# Side-chain replacements in a minibinder against a Streptomyces secreted protein

The binder covers a surface of a Streptomyces secreted protein/lipoprotein made up of strands bearing tryptophan and charged side chains, arginine-containing loops and neighbouring helices. The structures and binding effects described here are all computed, not measured.

Target sequence: MATAEVLAAYRQYLAEVTKAYARASTEGTDIEKYSSGAALATVQSETKAMNKAGQVTTGKPGSTPEVTAISLDRTVPKATITDCMDVSRWTLVDGATRKEVGLPTERLTRYVDVISVEKWRKQWIVIEEKPQERTC

Starting binder, 87 residues: DEEEEFSLRELLYLLIRAYIQIVRDVEEVDEDELEAIVDEIEKEIEELSEETRERLYRFLEKLYEIALEIYAAHFPAYGLRSYFPRI

The predicted pose of the binder on its target:
């Protein structure tokens, strides 16, 4: 039950991230309902930079998440998701020309991501993503 | 539109954790220490009148909003994930 709720919240978070990046803005999204902390700060910062550059994304990230730890008996319940994040089909483009923006060649496109999730006000939300230097 | 409210204990936990993270410049806070501090403060607050507790709760909510803004300003460059790193 808690495991399923954690995964559902993570899927909603990713859906909101995808919407925000497609528009280079968090306005009109529910990202703040499904995230806080470093995770939200990252989304806000990156979409602002994208907006200034006139860039948006097409596609969406791939995700194969698994809850690898959960702790319920505390003031703020916590869970850890280990995901194989695949950004190979999530593409940054110029908003006007739709041409692909070149990215560093060392960028990993399919990698292990460790996600911290907490339950705030009865809602599981994503607090932080820690990508690992490990492909999957 | 309408959101669930934090319980007093949740709000204290989150606010104190944010304070420690910012002031001590650390990502992780000892969970047992944090829970103990929250326990102690909650006991003091429970001894106040309901009117005083409500006013204090609203004050703490505002402090937490400020703490979130400071946190965001402190950590946008530190260890933050970028899906599309530039140059």
């Amino acid at each position: 039950m808690a495991t399923a709720e954690v995964l559902a919240a993570y899927r909603q978070y990713l859906a909101e991230v995808t919407k925000a990046y497609a528009r280079a803005s968090t306005e009109g999204t529910d990202i703040e309902k499904y995230s806080s902390g470093a995770a939200l700060a990252t989304v806000q910062s990156e979409t602002k930079a994208m907006n200034k550059a006139g860039q948006v994304t097409t596609g969406k990230p791939g995700s194969t998440p698994e809850v690898t730890a959960i702790s319920l008996d505390r003031t703020v319940p916590k869970a850890t998701i280990t995901d194989c994040m695949d950004v190979s089909r999530w593409t940054l483009v110029d908003g006007a020309t739709r041409k692909e923006v070149g990215l560093p060649t060392e960028r990993l496109t399919r990698y292990v991501d460790v996600i911290s999730v907490e339950k705030w006000r009865k809602q599981w939300i994503v607090i932080e993503e820690k990508p690992q230097e490990r492909t999957c | 539109d309408e959101e669930e409210e934090f319980s007093l204990r949740e709000l204290l936990y989150l606010l104190i954790r944010a304070y420690i993270q910012i002031v001590r410049d650390v990502e992780e806070v000892d969970e047992d220490e944090l829970e103990a501090i929250v326990d102690e403060i909650e006991k003091e607050i429970e001894e106040l009148s309901e009117e005083t507790r409500e006013r204090l709760y609203r004050f703490l909510e505002k402090l937490y909003e400020i703490a979130l803004e400071i946190y965001a300003a402190h950590f946008p460059a530190y260890g933050l994930r970028s899906y599309f790193p530039r140059i």

All replacements are in the binder, and residues of the target are identified as such. Each mutant is built on the running best and compared with it.

1. The mutant p.Glu3Val/p.Tyr71Trp alters an N-terminal loop residue and a helix 3 residue, neither in steady contact with the target. As a result, predicted affinity increases, and this becomes the running best. In a shifted pose, Val3 grazes target Arg121, while Trp71 lies against target Gly37, Trp120 and Ile127. Binder Leu68 and Ala72 gain contacts as helix 4 loses some. The larger ring plausibly buries more nonpolar surface, although neither replacement is tested alone.

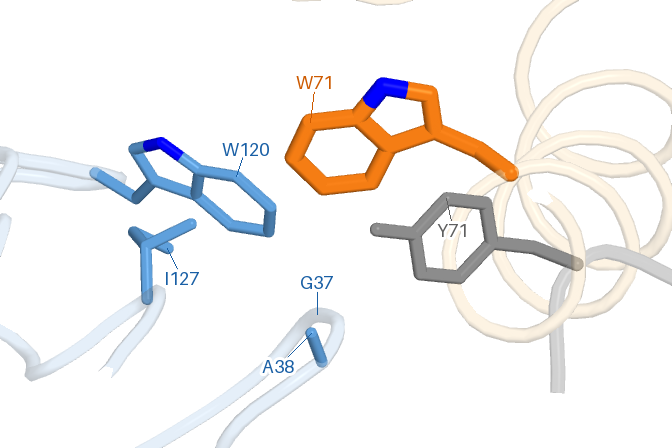
The p.Tyr71Trp replacement, old side chain gray and new orange, with target Gly37, Ala38, Trp120 and Ile127 in blue. These views use one predicted model apiece and draw its polar contacts as dashes; the discussion ignores those that don't recur across predictions.

2. In p.Phe6Leu/p.Ala72Ser, the outgoing loop phenylalanine rests on target Trp120 and Arg121, and the helix 3 alanine on target Gly37. Relative to the running best, the mutant reduces predicted binding and is dropped. Leu6 retains only target Arg121, while Ser72 keeps the alanine's contact. Either the lost ring or a hydroxyl in a close-packed site could be responsible.

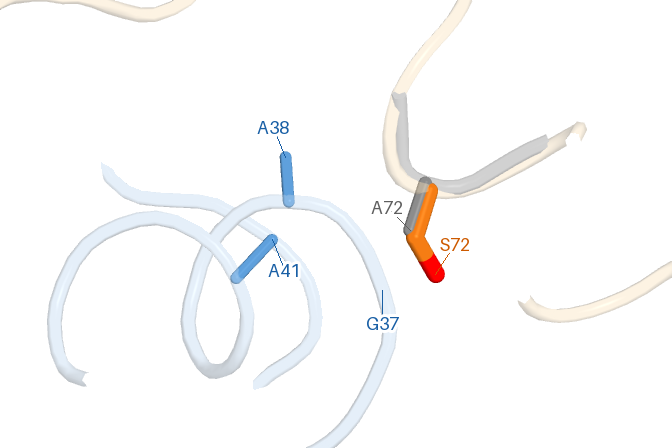
The p.Ala72Ser replacement beside target Gly37, Ala38 and Ala41.

3. The pair p.Glu4Asp/p.Phe6Tyr changes a loop glutamate lying along target Arg121 and Lys122 and the ring against target Trp120 and Arg121. It leaves modelled binding about as it is and is not retained. Both positions keep their partners despite a shift in pose, suggesting that a shorter acid and a hydroxylated ring fit here.

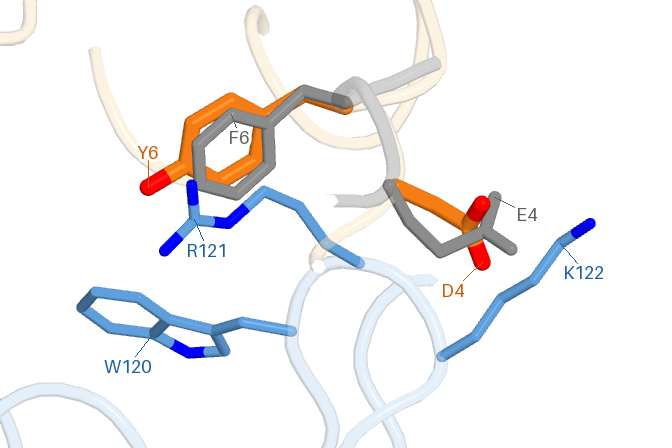
The p.Glu4Asp/p.Phe6Tyr replacements with target Trp120, Arg121 and Lys122.

4. Before p.Glu31Asp/p.His74Phe, Glu31 in helix 2 forms salt bridges with target Arg74 and Lys78, and His74 in helix 3 has no stable partner. Computed affinity afterwards is essentially unchanged, so the running best stands. Asp31 preserves both bridges, and Phe74 remains unengaged. The pose moves, adding salt bridges but losing some packing on target Trp120, changes that may cancel.

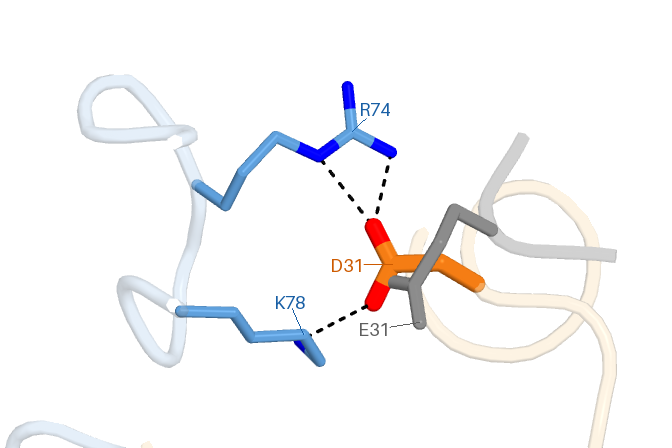
The p.Glu31Asp replacement with target Arg74 and Lys78.

5. The mutant p.Phe6Leu/p.Tyr78Phe replaces the ring on target Trp120 and Arg121 and a loop tyrosine that skims target Thr42. The binder's predicted hold loosens sharply, and the pair is discarded. Leu6 here keeps both partners, and Phe78 brushes target Thr42, Glu129 and Pro131. These contacts do not explain so large a loss, although Leu6 is shared with mutant 2.

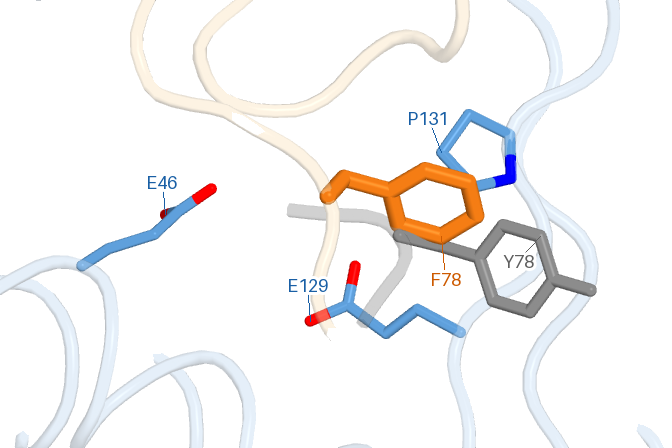
The p.Tyr78Phe replacement near target Glu46, Glu129 and Pro131, with the old binder overlaid on the new pose.

6. In helix 4, p.Tyr83Gly/p.Phe84Lys removes two rings. Tyr83 contacts target Trp90 and hydrogen-bonds to target Arg107 and Glu129, while Phe84 sits in a patch including target Tyr21, Trp90 and Leu103. Predicted affinity holds roughly level, and the mutant is not adopted. The pose shifts, with Gly83 merely grazing target Glu106 and Lys84 target Tyr111. The rings apparently contribute less than their contacts suggest.

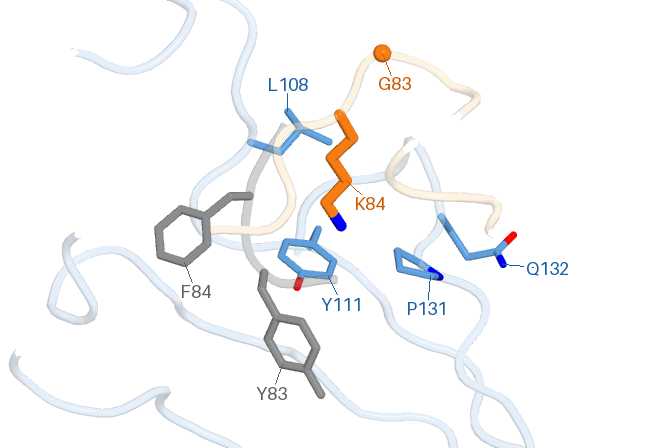
The p.Tyr83Gly/p.Phe84Lys replacements near target Leu108, Tyr111 and Pro131, with the old binder overlaid on the new pose.

7. In helix 3, p.Tyr64Trp/p.Leu68Ile changes a tyrosine that just reaches target Trp120 and a leucine seated against it. The mutant improves predicted binding and becomes the running best. Both new side chains press against target Trp120, and binder Asp32 takes over from Glu31 in pairing with target Arg74. Fuller enclosure of the target tryptophan is a likely cause, though the two replacements cannot be credited separately.

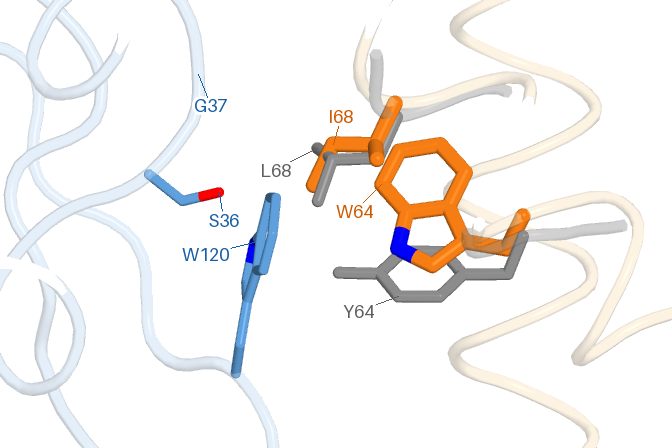
The p.Tyr64Trp/p.Leu68Ile replacements with target Ser36, Gly37 and Trp120.

8. The pair p.Glu4Asp/p.Gly79Arg alters the glutamate on target Arg121 and Lys122 and a loop glycine lightly touching target Tyr21, Thr42 and Glu46. It leaves expected binding much as it is and is set aside. Asp4 meets the same partners more lightly, and Arg79 only brushes target Glu46, so the added charge seems to find no firm partner.

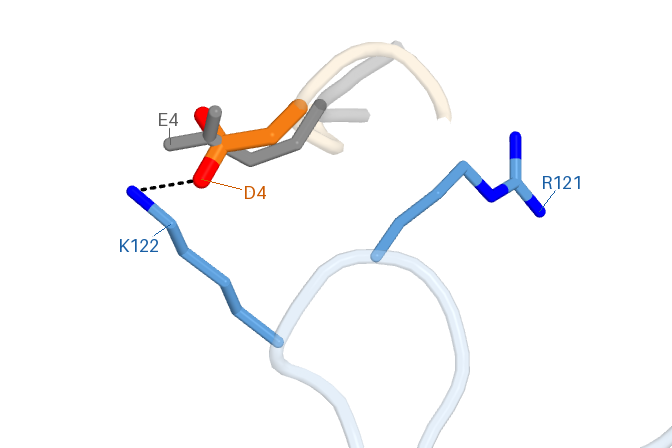
The p.Glu4Asp replacement beside target Arg121 and Lys122.

9. The mutant p.Phe6Tyr/p.Gly79Arg changes the same lightly engaged glycine and the ring on target Trp120 and Arg121. Modelled affinity is about the same, and the running best remains. Tyr6 keeps both contacts, Arg79 skims target Glu46, and binder Phe84 leaves target Arg107. Tyrosine probably offers the same flat face as phenylalanine.

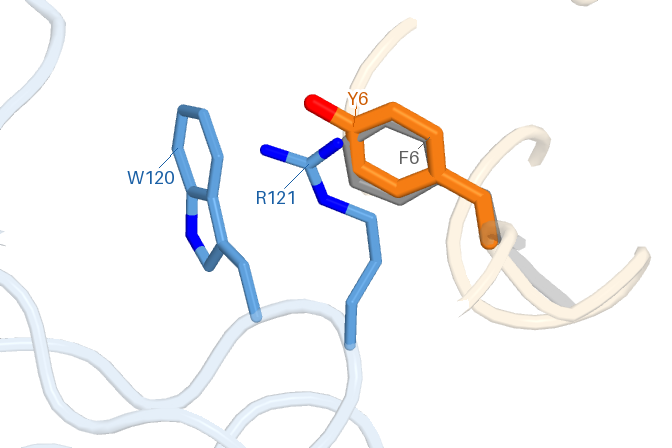
The p.Phe6Tyr replacement with target Trp120 and Arg121.

10. The pair p.Glu4Asp/p.Phe6Tyr recurs on the current running best, where the outgoing residues together cover target Trp120, Arg121 and Lys122. The predicted hold is practically unchanged, and neither is kept. Tyr6 preserves the ring's contacts while Asp4 retains only target Arg121, suggesting that target Lys122 matters little.

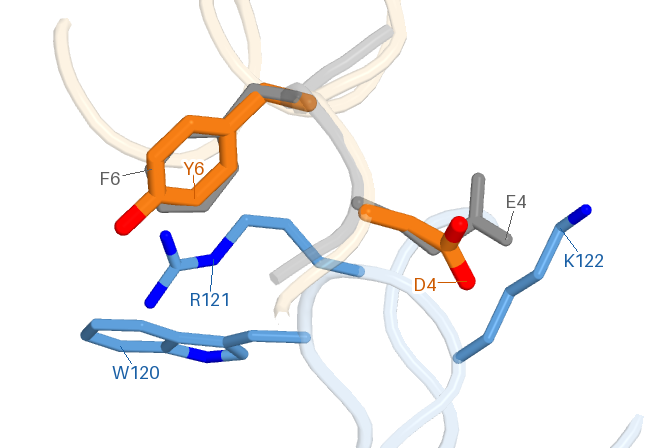
The p.Glu4Asp/p.Phe6Tyr replacements beside target Trp120, Arg121 and Lys122.

11. Before p.Leu80Phe/p.Tyr83Ile in helix 4, Leu80 rests on target Tyr21 and Glu46, and Tyr83 on target Pro131. Computed affinity stays about level, so the mutant is not carried forward. Phe80 only grazes target Glu46 and Glu129, and Ile83 target Arg107, Leu108 and Tyr111. Close packing at these positions appears dispensable.

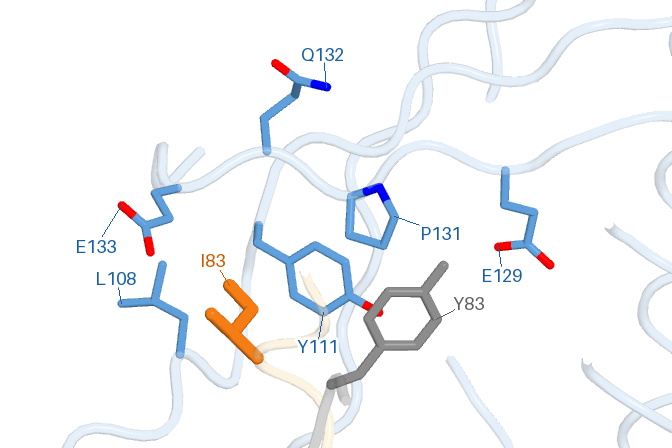
The p.Tyr83Ile replacement near target Leu108, Tyr111, Glu129 and Pro131.

12. The mutant p.Arg17Leu/p.Glu27Pro replaces a helix 1 arginine, paired with target Glu118 but near the like charge of target Lys78, and a loop glutamate paired with target Lys130. It greatly reduces predicted binding and is rejected. The pose shifts, Leu17 scarcely reaches target Lys78, and Pro27 makes no lasting contact. Losing both salt bridges probably outweighs any relief of repulsion, and proline may also constrain the loop. Each replacement's share is unknown.

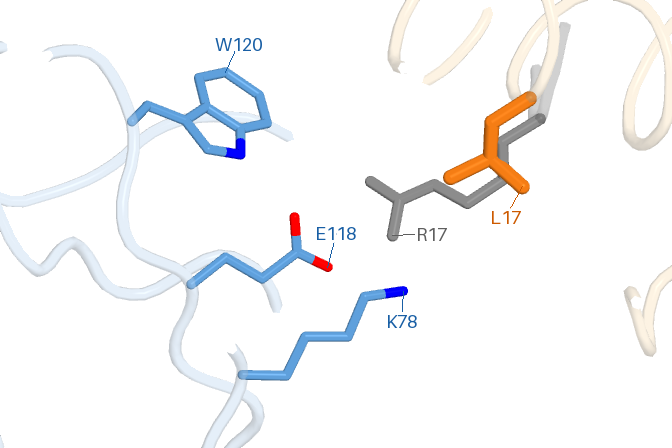
The p.Arg17Leu replacement with target Lys78, Glu118 and Trp120.

13. In p.Glu31Asp/p.Tyr78Lys, the outgoing glutamate pairs with target Lys78, and the tyrosine lies on target Lys130 and Pro131. The pair leaves predicted binding roughly as it is and is not retained. Binder Lys78 has no steady contact, but Asp31 bridges target Arg74 and Lys78, and binder Glu35 also pairs with target Arg74. These gains may offset the lost packing.

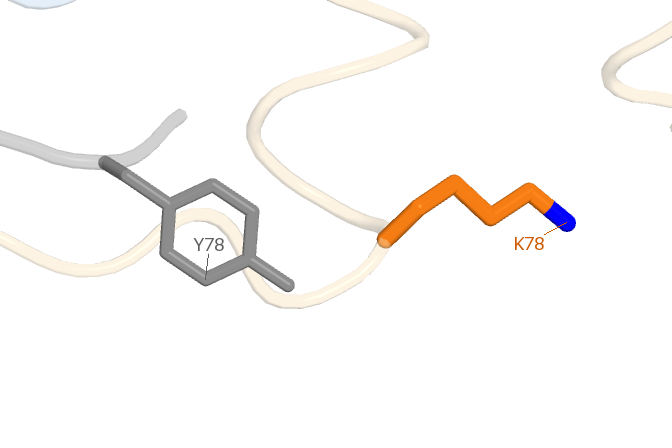
The p.Tyr78Lys replacement, with the old binder overlaid on the new pose and no target residue near enough to draw.

14. The mutant p.Glu31Asp/p.Leu80Asn changes the acid paired with target Lys78 and the leucine on target Tyr21 and Glu46. Expected affinity is essentially unchanged, and the running best stands. Asn80 disengages, while Asp31 and binder Glu35 again gain bridges to target Arg74. Either acid seems to serve at position 31.

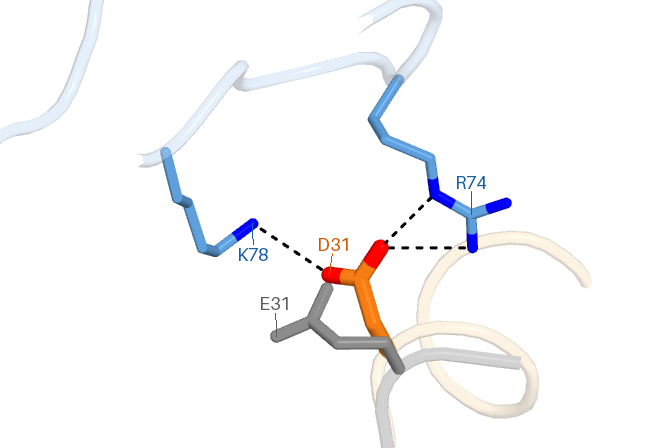
The p.Glu31Asp replacement beside target Arg74 and Lys78.

15. The pair p.Ile68Leu/p.Leu80Asn reverts the isoleucine on target Trp120 and replaces the leucine on target Tyr21 and Glu46. The modelled hold is much the same, and the mutant is set aside. In a shifted pose, Leu68 still meets target Trp120, Asn80 brushes target Pro131, and binder Phe84 and Pro85 gain packing. Tolerance of the reversion suggests, without proving, that Trp64 supplies most of the gain in mutant 7.

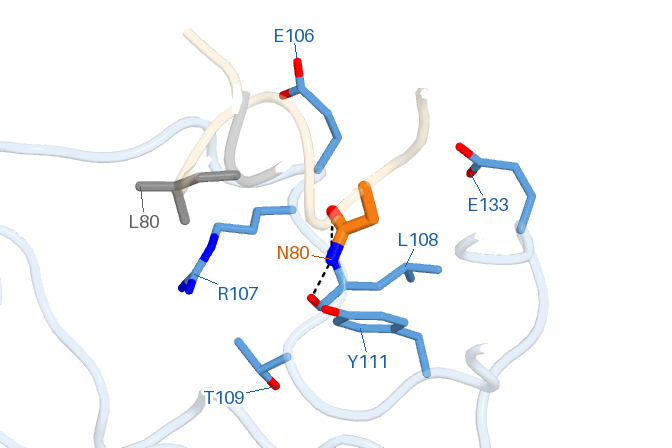
The p.Leu80Asn replacement near target Arg107, Leu108 and Tyr111, with the old binder overlaid on the new pose.

16. In helix 4, p.Arg81Asn/p.Tyr83Trp replaces an arginine skimming target Glu46 and Ala49 and the tyrosine on target Pro131. Predicted affinity holds approximately steady, and neither is kept. Asn81 has no stable partner, Trp83 lies against target Glu129, and binder Phe84 leaves target Arg107. The larger ring seems only to exchange one peripheral contact for another.

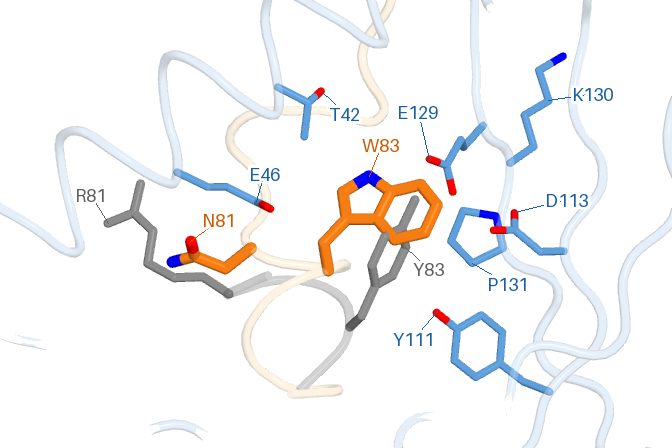
The p.Arg81Asn/p.Tyr83Trp replacements near target Glu46, Tyr111, Glu129 and Pro131.

The best design overall carries p.Glu3Val/p.Tyr64Trp/p.Leu68Ile/p.Tyr71Trp, from mutants 1 and 7. It is predicted to bind far better than the starting binder, and its interface is modelled with confidence.

Final binder: DEVEEFSLRELLYLLIRAYIQIVRDVEEVDEDELEAIVDEIEKEIEELSEETRERLYRFLEKLWEIAIEIWAAHFPAYGLRSYFPRI

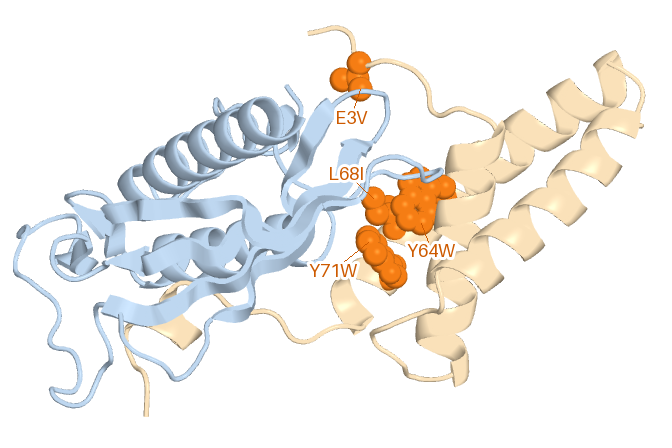
The whole final complex, target pale blue and binder pale orange, with side chains that differ from the start as orange spheres.

The predictions favor a nonpolar cluster around target Trp120: tryptophans at binder positions 64 and 71, isoleucine or leucine at 68, and phenylalanine or tyrosine at 6. They also favor complementary charges, with binder Arg17 facing target Glu118, binder Glu27 facing target Lys130, and an acid at 31 facing target Lys78. Binder Arg9, Glu10, Tyr13 and Glu35 add hydrogen bonds and Leu14 joins the cluster, but these positions are untested. Positions 79, 80, 81, 83 and 84 accept very different side chains with little predicted effect.

The predictions argue against removing Arg17 and Glu27 together, and against leucine at 6 combined with serine at 72 or phenylalanine at 78. Because every mutant carries two replacements, preferences at single positions remain inferences.